Target, EF-hand calcium-binding domain-containing protein 2 isoform X3 from Drosophila (possibly one domain of it): MEVGVTLNNELETQIAEAFCIFDTHGDKYIDTRNVGHVLRFLGCVPSEKEVQEVIKATESVSYSGESHLTKFVTHVSQLLMDRHYYPQNGTSLDRKAFRGL

Starting binder, a nanobody (VHH) of 124 residues: QVQLQESGGGLVQTGGSLRLSCKASGRLSSIRAFAWSRQAPGKQREFVASIFSSSGSAYYSGSVKGRFTVSRDNAKETVYLQMNDLKPEDSAVYYCAAGRFLVALMRGGGPAYWGRGTQVTVSS

Structure prediction before any mutation:
């Protein structure tokens, strides 16, 4: 679906806004090499391991090397809302910026 | 372009309450969210609470959930943090932040405006 990705709250809307800045073709896909850039534009401070975990969770089954808007919004929203969002490996993302990241 | 002024800090006994205020002024058109963070001596600054300007949806760190409430007075461009059941661990300088993306305020990874902070001290 176009922006027929259902956006259930303002947080999801902001995640979609950030994603769409990197969706240069307007087809709701971005190169997975840009996933980290989207997260940093949004204001996250992810480690490379965390970026790869998001890539793995959001990569399209049909288009290898691309992440889809729907998967990205759903996954990142869940990470930010989950009480266990804290990184488990002790990186600057989990301790240096903020306690809850 | 945006100025934030915190007030309402002070000394309070364990179990007490305080209400912090953050008055925003300047060019607020790009501001979509506000947050409170705190920093105790020798510790990293940590996220406390955040709120979206338009929807009023609020998010809290686990350490304050159920005790603190963030709210906003649209007419006065002021954000509040009601702090109840205060504990010595809550002692810190509390900072107000504002910006476009709520996540940037929660995680500290993006552009944001910050106030100078107000001291909260909770005595045993």
């Amino acid at each position: 679906m176009e922006v027929g990705v259902t956006l259930n709250n303002e947080l999801e809307t902001q995640i979609a806004e950030a994603f769409c800045i990197f969706d240069t073709h307007g087809d709701k896909y971005i190169d997975t090499r840009n996933v980290g850039h989207v997260l940093r534009f949004l204001g996250c401070v992810p480690s490379e391991k965390e970026v790869q975990e998001v890539i793995k969770a959001t990569e399209s089954v049909s288009y290898s090397g691309e992440s889809h808007l729907t998967k990205f919004v759903t996954h990142v929203s869940q990470l930010l809302m989950d009480r266990h969002y804290y990184p488990q490996n002790g990186t600057s993302l989990d301790r240096k910026a903020f306690r809850g990241l | 372009q945006v100025q934030l002024q915190e007030s309402g800090g002070g000394l309070v006994q364990t179990g007490g309450s305080l209400r912090l205020s953050c008055k925003a002024s300047g060019r607020l058109s790009s501001i979509r969210a506000f947050a409170w963070s705190r920093q105790a001596p020798g510790k990293q600054r940590e996220f406390v609470a955040s709120i979206f300007s338009s929807s009023g949806s609020a998010y809290y760190s686990g350490s304050v959930k159920g005790r603190f409430t963030v709210s906003r007075d649209n007419a006065k461009e002021t954000v509040y943090l009601q702090m109840n059941d205060l504990k010595p661990e809550d002692s810190a300088v509390y900072y107000c932040a504002a910006g476009r993306f709520l996540v940037a305020l929660m995680r500290g990874g993006g552009p944001a405006y910050w106030g100078r902070g107000t001291q909260v001290t909770v005595s045993s």

Both chains are numbered sequentially from the first residue shown, so the nanobody numbers do not follow an antibody scheme. Structures and outcomes here are computed, not measured: a model predicts the complex, and each call on binding rests on how well it rates the interface. Whether any of these designs really binds is unknown.

The starting binder sits on a largely greasy surface of the target with a polar rim. Its CDR2 lies along a target helix: binder Phe52 rests against target Glu10, Leu11 and Gln14, binder Ser54 and Ser55 hydrogen-bond to target Glu10, and binder Tyr59 touches target Met81. CDR3 does most of the remaining work. The backbones of binder Arg100 and Leu102 hydrogen-bond to target Gln14, and binder Phe101 covers target Gln14, Phe41 and Leu42. Binder Val103 lies against target Leu42, Cys44 and Leu80. Binder Ala104 and Gly109 pair backbone to backbone with target Leu42 and Gly43. Binder Arg107 reaches target Cys44, Tyr85 and Leu101, and its side chain hydrogen-bonds to the backbone of Leu101. From the framework, binder Arg45 touches target Phe98.

Each candidate below is built on the template, meaning the best design so far, and is compared with it. At the outset the template is the starting binder.

The first candidate carries L102I, in the middle of CDR3. Predicted binding is improved, and the candidate becomes the template. The backbone hydrogen bond from binder position 102 to target Gln14 is present before and after, so the direct contact does not explain the gain. Elsewhere, binder Arg100 picks up a salt bridge with target Glu17, a pairing of opposite charges that may contribute.

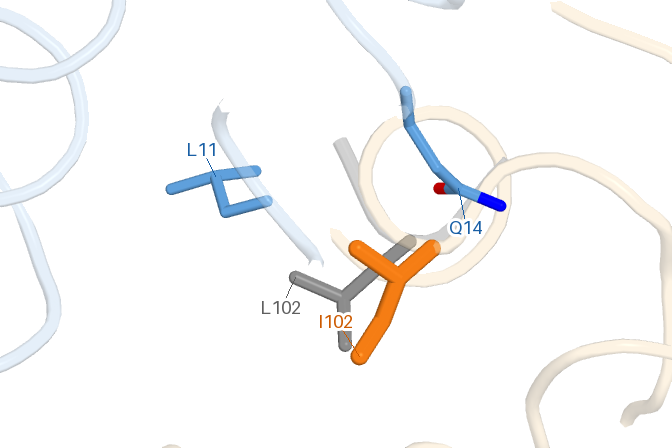
L102I in CDR3, with the old side chain in gray, the new one in orange and target residues Leu11 and Gln14 in blue. The close-ups each come from a single predicted structure, whose polar contacts are dashed; some don't hold up in repeat predictions, and the text doesn't count them.

Next comes R107F, near the end of CDR3. Predicted binding is roughly unchanged, and the template stays as it is. Binder Arg107 lies against target Leu101 and hydrogen-bonds to its backbone; Phe107 gives that up and rests on target Leu80 and Tyr85 instead. A plausible reading is that the greasy, aromatic contact gained about offsets the polar one lost.

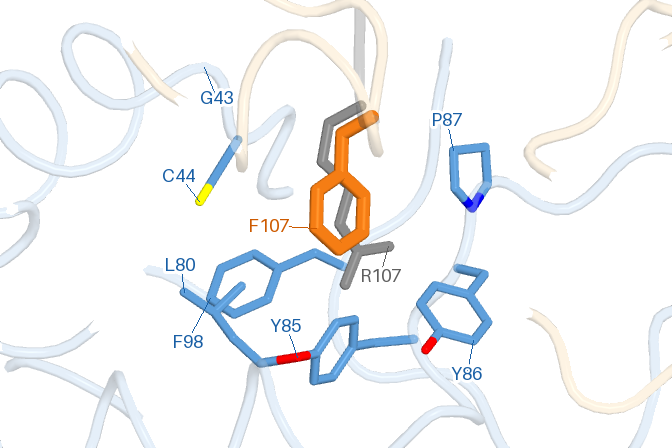
R107F in CDR3, shown with target residues Gly43, Cys44, Leu80, Tyr85, Tyr86, Pro87 and Phe98.

F52Y/S54N/G110W changes two CDR2 residues and a glycine late in CDR3. This combination is predicted to be very damaging, and the template is kept. In the template, binder Phe52 covers target Glu10, Leu11 and Gln14, while Ser54 and Gly110 make only slight contact with target Glu10 and Gly43. With the three substitutions the model no longer places the binder with any confidence, so there are no new contacts to interpret. The bulk of tryptophan in place of glycine may be hard to fit, but the three effects cannot be separated.

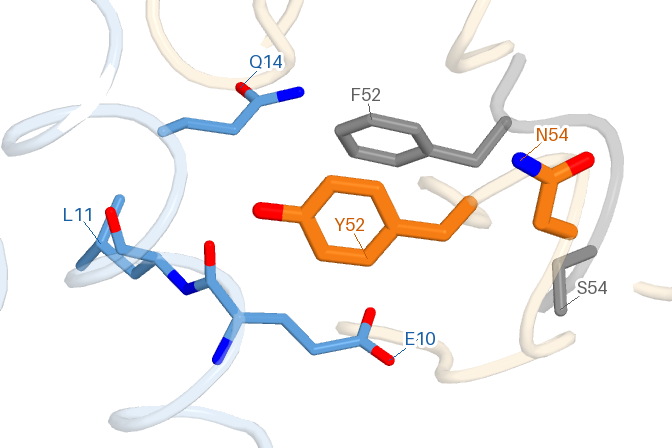
F52Y and S54N in CDR2, shown with target residues Glu10, Leu11 and Gln14.

Y59W/V103I/R107F joins one CDR2 substitution to two in CDR3. Predicted affinity increases, and this candidate becomes the template. The binder shifts on the surface. Where Tyr59 touches target Met81 and Tyr85, Trp59 spreads over target Leu11, Leu80, Tyr85, Tyr86 and Pro87. Binder Ile103 moves from the neighborhood of target Gly43, Cys44 and Leu80 to Leu11 and Ile15, keeping Leu42. Binder Phe107 now reaches target Cys44, Leu79, Leu80, Arg83 and Tyr85. Binder Ala58 gains a backbone pairing with target Gln88, whereas the salt bridge from binder Arg100 to target Glu17 is lost. The larger nonpolar contact area probably helps. R107F alone made little difference on the earlier template, so the gain seems to depend on the other substitutions or on the combination.

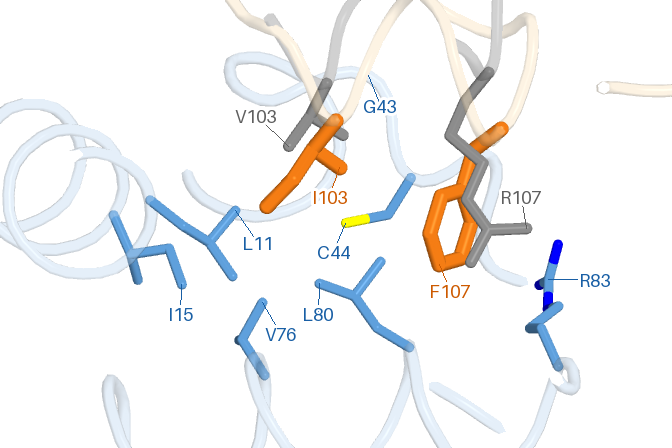
V103I and R107F in CDR3, shown with target residues Leu11, Ile15, Gly43, Cys44, Val76, Leu80 and Arg83.

M106I alters the CDR3 residue just before Phe107. The predicted effect is strongly negative, and the template is retained. Binder Met106 touches target Leu80 and Tyr85 and hydrogen-bonds through its backbone to Tyr85; Ile106 keeps only the side-chain contact with Tyr85. Neighboring binder Phe107 also loses target Cys44 and Leu79. Binder Arg100 regains its salt bridge with target Glu17, which evidently does not compensate. The shorter, branched isoleucine probably cannot replace the long, flexible methionine here.

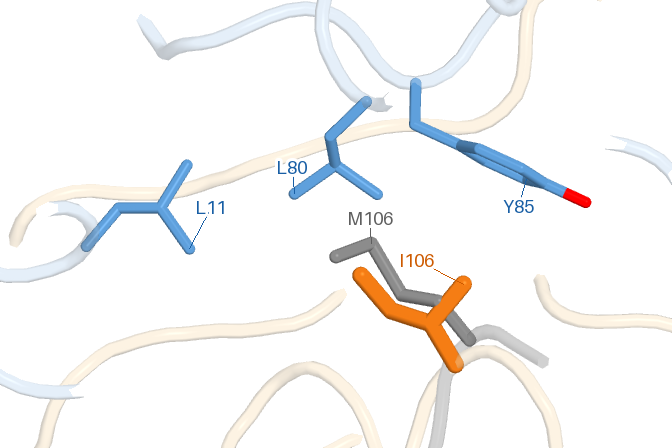
M106I in CDR3, shown with target residues Leu11, Leu80 and Tyr85.

S55T/F107Y/G108T touches CDR2 once and CDR3 twice. Predicted binding is greatly reduced, so the template does not change. Binder Thr55 keeps the hydrogen bond to target Glu10. Binder Tyr107, however, holds only target Cys44 and Arg83, losing Leu79, Leu80 and Tyr85, and Thr108 makes no steady contact. The salt bridge between binder Arg32 and target Glu17 also goes. Tyrosine's polar hydroxyl may suit this greasy patch poorly, though the three substitutions are not tested apart.

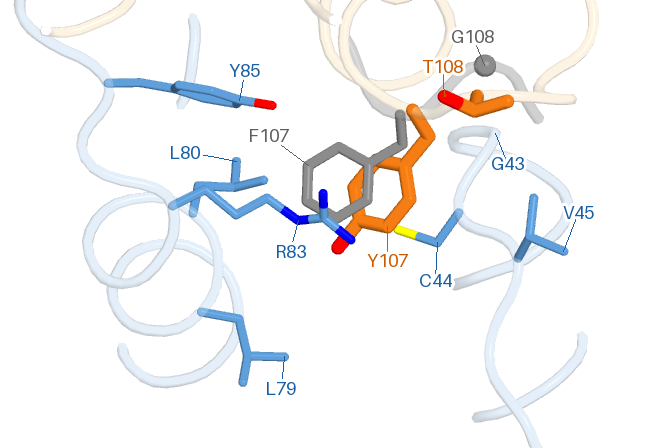
F107Y and G108T in CDR3, shown with target residues Gly43, Cys44, Val45, Leu79, Leu80, Arg83 and Tyr85.

R32K/W59I/F107W spans all three CDRs. It is predicted to be highly harmful, and the template stands. Binder Lys32 keeps the positive charge but not the salt bridge with target Glu17. Ile59 has no steady contact where Trp59 covered five target residues, and Trp107 touches only target Leu80 and His84. The binder shifts, and the backbone pairings of binder Ala58 with target Gln88 and of binder Tyr60 with target Tyr86 disappear. Isoleucine offers much less surface than tryptophan, which may be part of the loss.

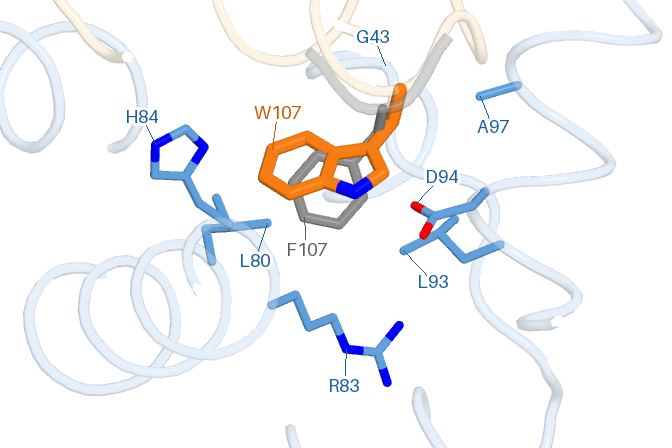
F107W in CDR3, with the old binder laid onto the new pose and target residues Gly43, Leu80, Arg83, His84, Leu93, Asp94 and Ala97 drawn.

F107L is a single substitution in CDR3. Predicted affinity decreases sharply, and the template remains. Binder Leu107 still meets target Leu80 and Arg83 but drops Cys44, Leu79 and Tyr85. Nearby, binder Phe101 loses target Ala18, and the backbone pairing of binder Gly109 with target Gly43 is gone. Leucine is nonpolar too, so greasiness alone seems insufficient; the size and flatness of the aromatic ring appear to matter.

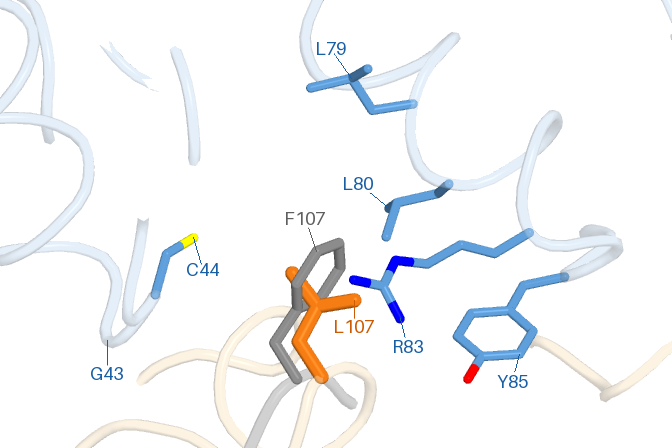
F107L in CDR3, shown with target residues Gly43, Cys44, Leu79, Leu80, Arg83 and Tyr85.

S55D/F107R/G110N places an acid in CDR2 and two polar residues in CDR3. The set is predicted to be severely damaging, and the template is unchanged. Binder Asp55 has only a faint contact with target Glu10, where Ser55 hydrogen-bonds. Binder Arg107 leaves the greasy patch for target Val45 and Phe98, with a side-chain hydrogen bond to the backbone of Phe98, and Asn110 finds no lasting partner. The binder shifts, and binder Trp59 loses target Tyr86. Like charges at binder Asp55 and target Glu10 would be expected to repel, but the share of each substitution is unknown.

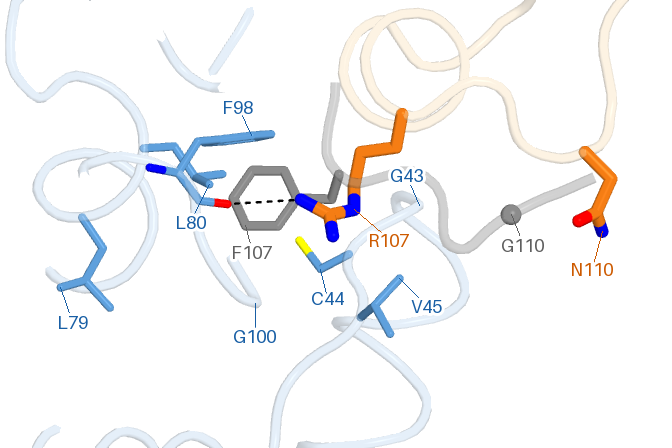
F107R and G110N in CDR3, shown with target residues Gly43, Cys44, Val45, Leu79, Leu80, Phe98 and Gly100.

F52R acts alone in CDR2. The predicted effect is negative and large; the template is kept. Binder Phe52 lies against target Glu10, Leu11 and Gln14, and with arginine there the model offers no reliable arrangement of the complex. An attraction to target Glu10 is conceivable, but it seems not to make up for the nonpolar ring.

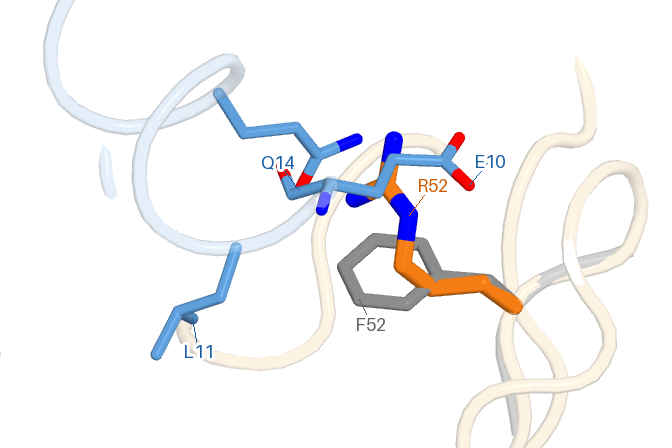
F52R in CDR2, with the variant laid onto the template's pose and target residues Glu10, Leu11 and Gln14 drawn.

I103S is a lone substitution at the center of CDR3. Predicted binding is much reduced, and the template carries on. Binder Ile103 nestles against target Leu11, Ile15 and Leu42; Ser103 has only a side-chain hydrogen bond to the backbone of Leu42. The binder shifts, and binder Arg32 loses its salt bridge with target Glu17 while binder Arg100 gains one. A small polar side chain probably leaves this greasy spot underfilled.

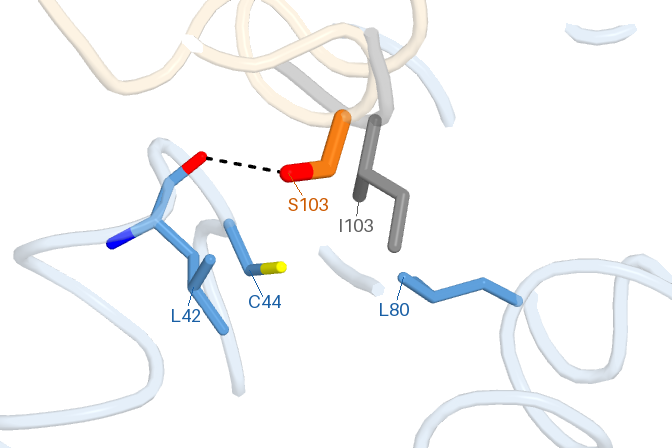
I103S in CDR3, with the old binder laid onto the new pose and target residues Leu42, Cys44 and Leu80 drawn.

F34Y/W59Y/M106F makes one substitution in each CDR. Together they are predicted to be very harmful, and the template holds. Binder position 34 has no steady target contact before or after. Binder Tyr59, the starting residue, returns to target Met81 and Tyr85 alone, and Phe106 merely grazes target Tyr86 and Leu101, without Met106's backbone hydrogen bond to Tyr85. The binder shifts, and binder Ser54 loses its hydrogen bond to target Glu10. Tyrosine's smaller ring system may account for some of the lost coverage, but the blame cannot be divided.

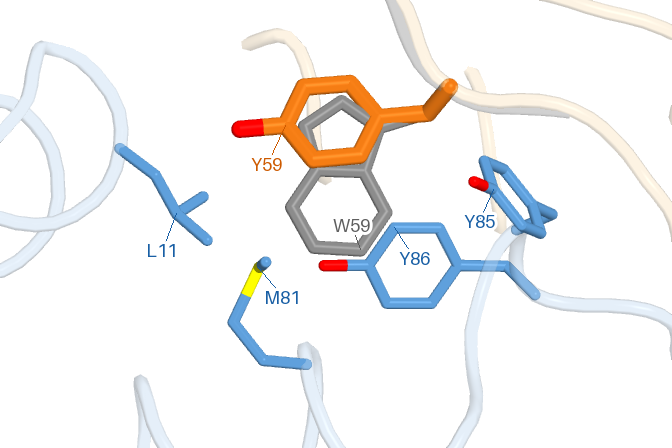
W59Y in CDR2, with the old binder laid onto the new pose and target residues Leu11, Met81, Tyr85 and Tyr86 drawn.

F52Y/F107Y/G109S adds a hydroxyl to two aromatic residues and a side chain to a glycine. Predicted affinity falls steeply, leaving the template in place. At stake are the contacts of binder Phe52 with the target helix, those of Phe107 with target Cys44, Leu79, Leu80, Arg83 and Tyr85, and the backbone pairing of Gly109 with target Gly43. The model commits to no binding arrangement, so the contacts cannot show which change matters most. Added polarity at two mainly nonpolar contacts is one possible factor.

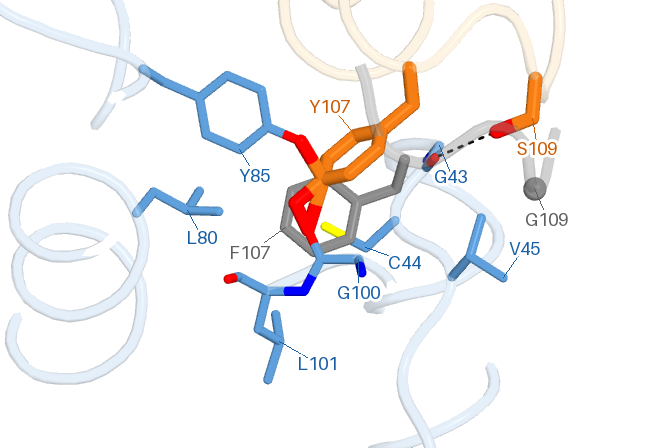
F107Y and G109S in CDR3, shown with target residues Gly43, Cys44, Val45, Leu80, Tyr85, Gly100 and Leu101.

F52V is tested by itself in CDR2. It is predicted to be strongly damaging, and the template persists. Binder Val52 still touches target Glu10 but no longer Leu11 or Gln14. Binder Ser54 loses its hydrogen bond to target Glu10, and binder Trp59 its contact with target Tyr85. Valine is nonpolar but small, and probably too short to cover the helix as phenylalanine does.

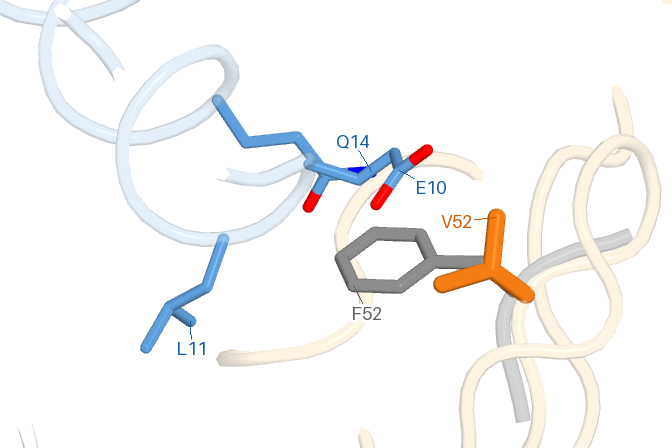
F52V in CDR2, shown with target residues Glu10, Leu11 and Gln14.

A104V, again a single change, sits in CDR3. Predicted binding is far weaker, and the template is retained. Binder Ala104 pairs backbone to backbone with target Leu42; Val104 touches Leu42 but loses that pairing. Binder Gly109 also loses its pairing with target Gly43, and binder Phe101 its contact with Leu42. Binder Arg100 gains a salt bridge with target Glu17, to no evident benefit. The bulkier valine may crowd the close backbone approach.

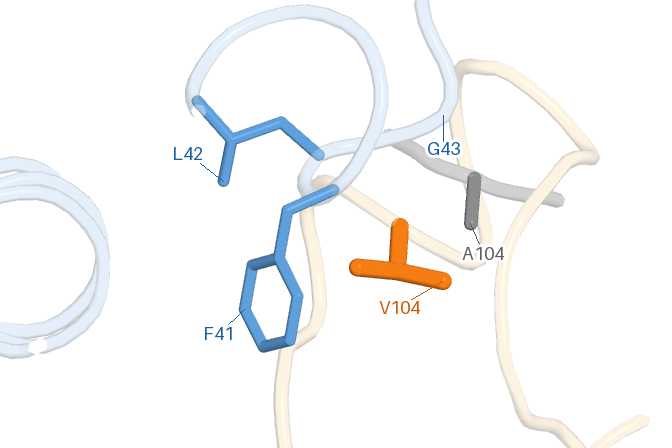
A104V in CDR3, shown with target residues Phe41, Leu42 and Gly43.

F52L/R100I/F107Y combines one CDR2 and two CDR3 substitutions. The trio is predicted to be extremely harmful, and the template is unaltered. It alters two aromatic anchors, Phe52 and Phe107, along with Arg100, whose backbone hydrogen-bonds to target Gln14. No dependable arrangement emerges from the model. Leucine lacks the ring of Phe52, which may contribute, but nothing here isolates it.

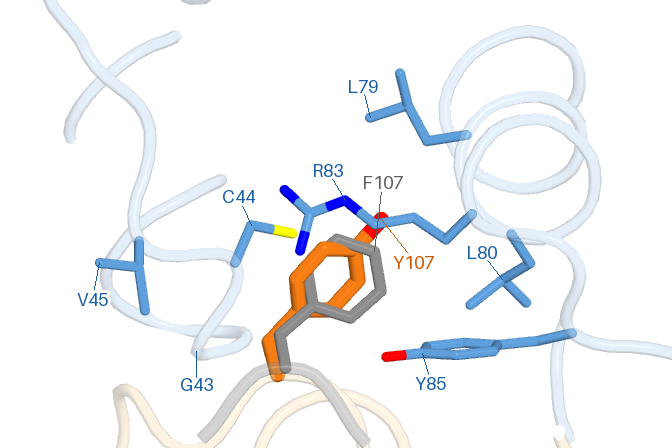
F107Y in CDR3, with the variant laid onto the template's pose and target residues Gly43, Cys44, Val45, Leu79, Leu80, Arg83 and Tyr85 drawn.

I103R puts a long, charged side chain at the center of CDR3. Predicted affinity drops heavily, and the template stays. Binder Ile103 is surrounded by target Leu11, Ile15 and Leu42, and with arginine in its place the model cannot settle the complex. A positive charge is likely to be poorly accommodated among these nonpolar side chains.

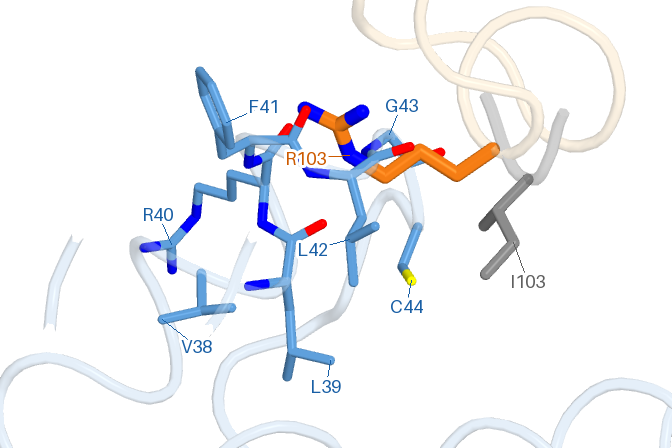
I103R in CDR3, with the variant laid onto the template's pose and target residues Val38, Leu39, Arg40, Phe41, Leu42, Gly43 and Cys44 drawn.

R100K/I102V/I103V makes three conservative substitutions in CDR3. Predicted binding is drastically reduced, and the template is not replaced. In the template, the backbones of binder Arg100 and Ile102 hydrogen-bond to target Gln14, and Ile103 fills the space by target Leu11, Ile15 and Leu42. The variant has no trustworthy pose. Valine is slightly smaller than isoleucine, but so large an effect from such mild changes is not explained by the contacts.

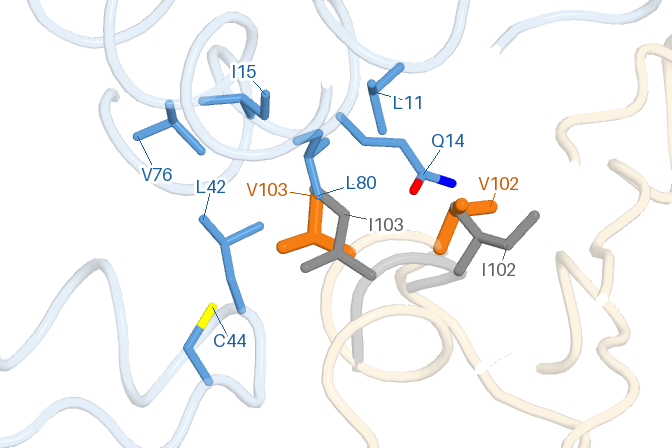
I102V and I103V in CDR3, shown with target residues Leu11, Gln14, Ile15, Leu42, Cys44, Val76 and Leu80.

The best design overall is therefore the Y59W/V103I/R107F candidate, which also carries L102I. Its predicted binding is far better than that of the starting binder, though confidence in its modelled interface is only moderate: QVQLQESGGGLVQTGGSLRLSCKASGRLSSIRAFAWSRQAPGKQREFVASIFSSSGSAWYSGSVKGRFTVSRDNAKETVYLQMNDLKPEDSAVYYCAAGRFIIALMFGGGPAYWGRGTQVTVSS

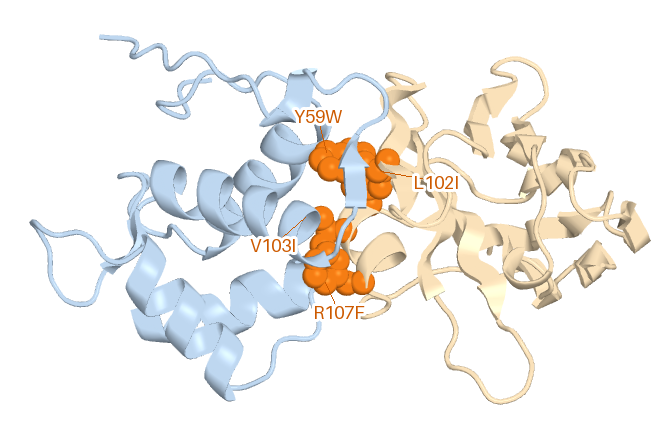
The whole complex of the final design, with the target in pale blue, the binder in pale orange and the side chains that differ from the start as orange spheres.

The predictions favor a binder that covers this target's greasy surface with well-sized nonpolar side chains and frames it with backbone hydrogen bonds. Binder position 52 favors phenylalanine against target Leu11 and its polar neighbors: arginine and valine each fail alone, while tyrosine and leucine fail only in combinations. Position 103 favors isoleucine beside target Leu11, Ile15 and Leu42. Serine and arginine are clearly disfavored there; valine is less certain, since it is present in the starting binder and later fails alongside two other changes.

Position 107 favors phenylalanine in the current pose. Leucine alone is too little, and tyrosine, tryptophan and arginine all appear in losing combinations, yet arginine and phenylalanine are nearly equal in the earlier template. Tryptophan at position 59 offers broad coverage of target Leu80, Tyr85, Tyr86 and Pro87, but it arrives with other substitutions, and its replacements are never tested alone. Methionine at 106 is preferred over isoleucine, with phenylalanine doubtful. Isoleucine at 102 is favored over leucine, for reasons the contacts leave open.

Small residues matter where the chains run close. Alanine at 104 is preferred over valine, and glycines 108 to 110 are best left alone, although their substitutions are only tested in company. Serines 54 and 55 suit target Glu10 as hydrogen-bonding partners; an acid at 55 is a poor prospect on charge grounds. A salt bridge to target Glu17 is no reliable guide: binder Arg100 forms one in several much weaker candidates, and the best design lacks it, using binder Arg32 instead. What to avoid, then, is polar or undersized side chains at the greasy anchors, bulk beside the paired backbones, and trust in one new charged contact when the nonpolar core has come loose.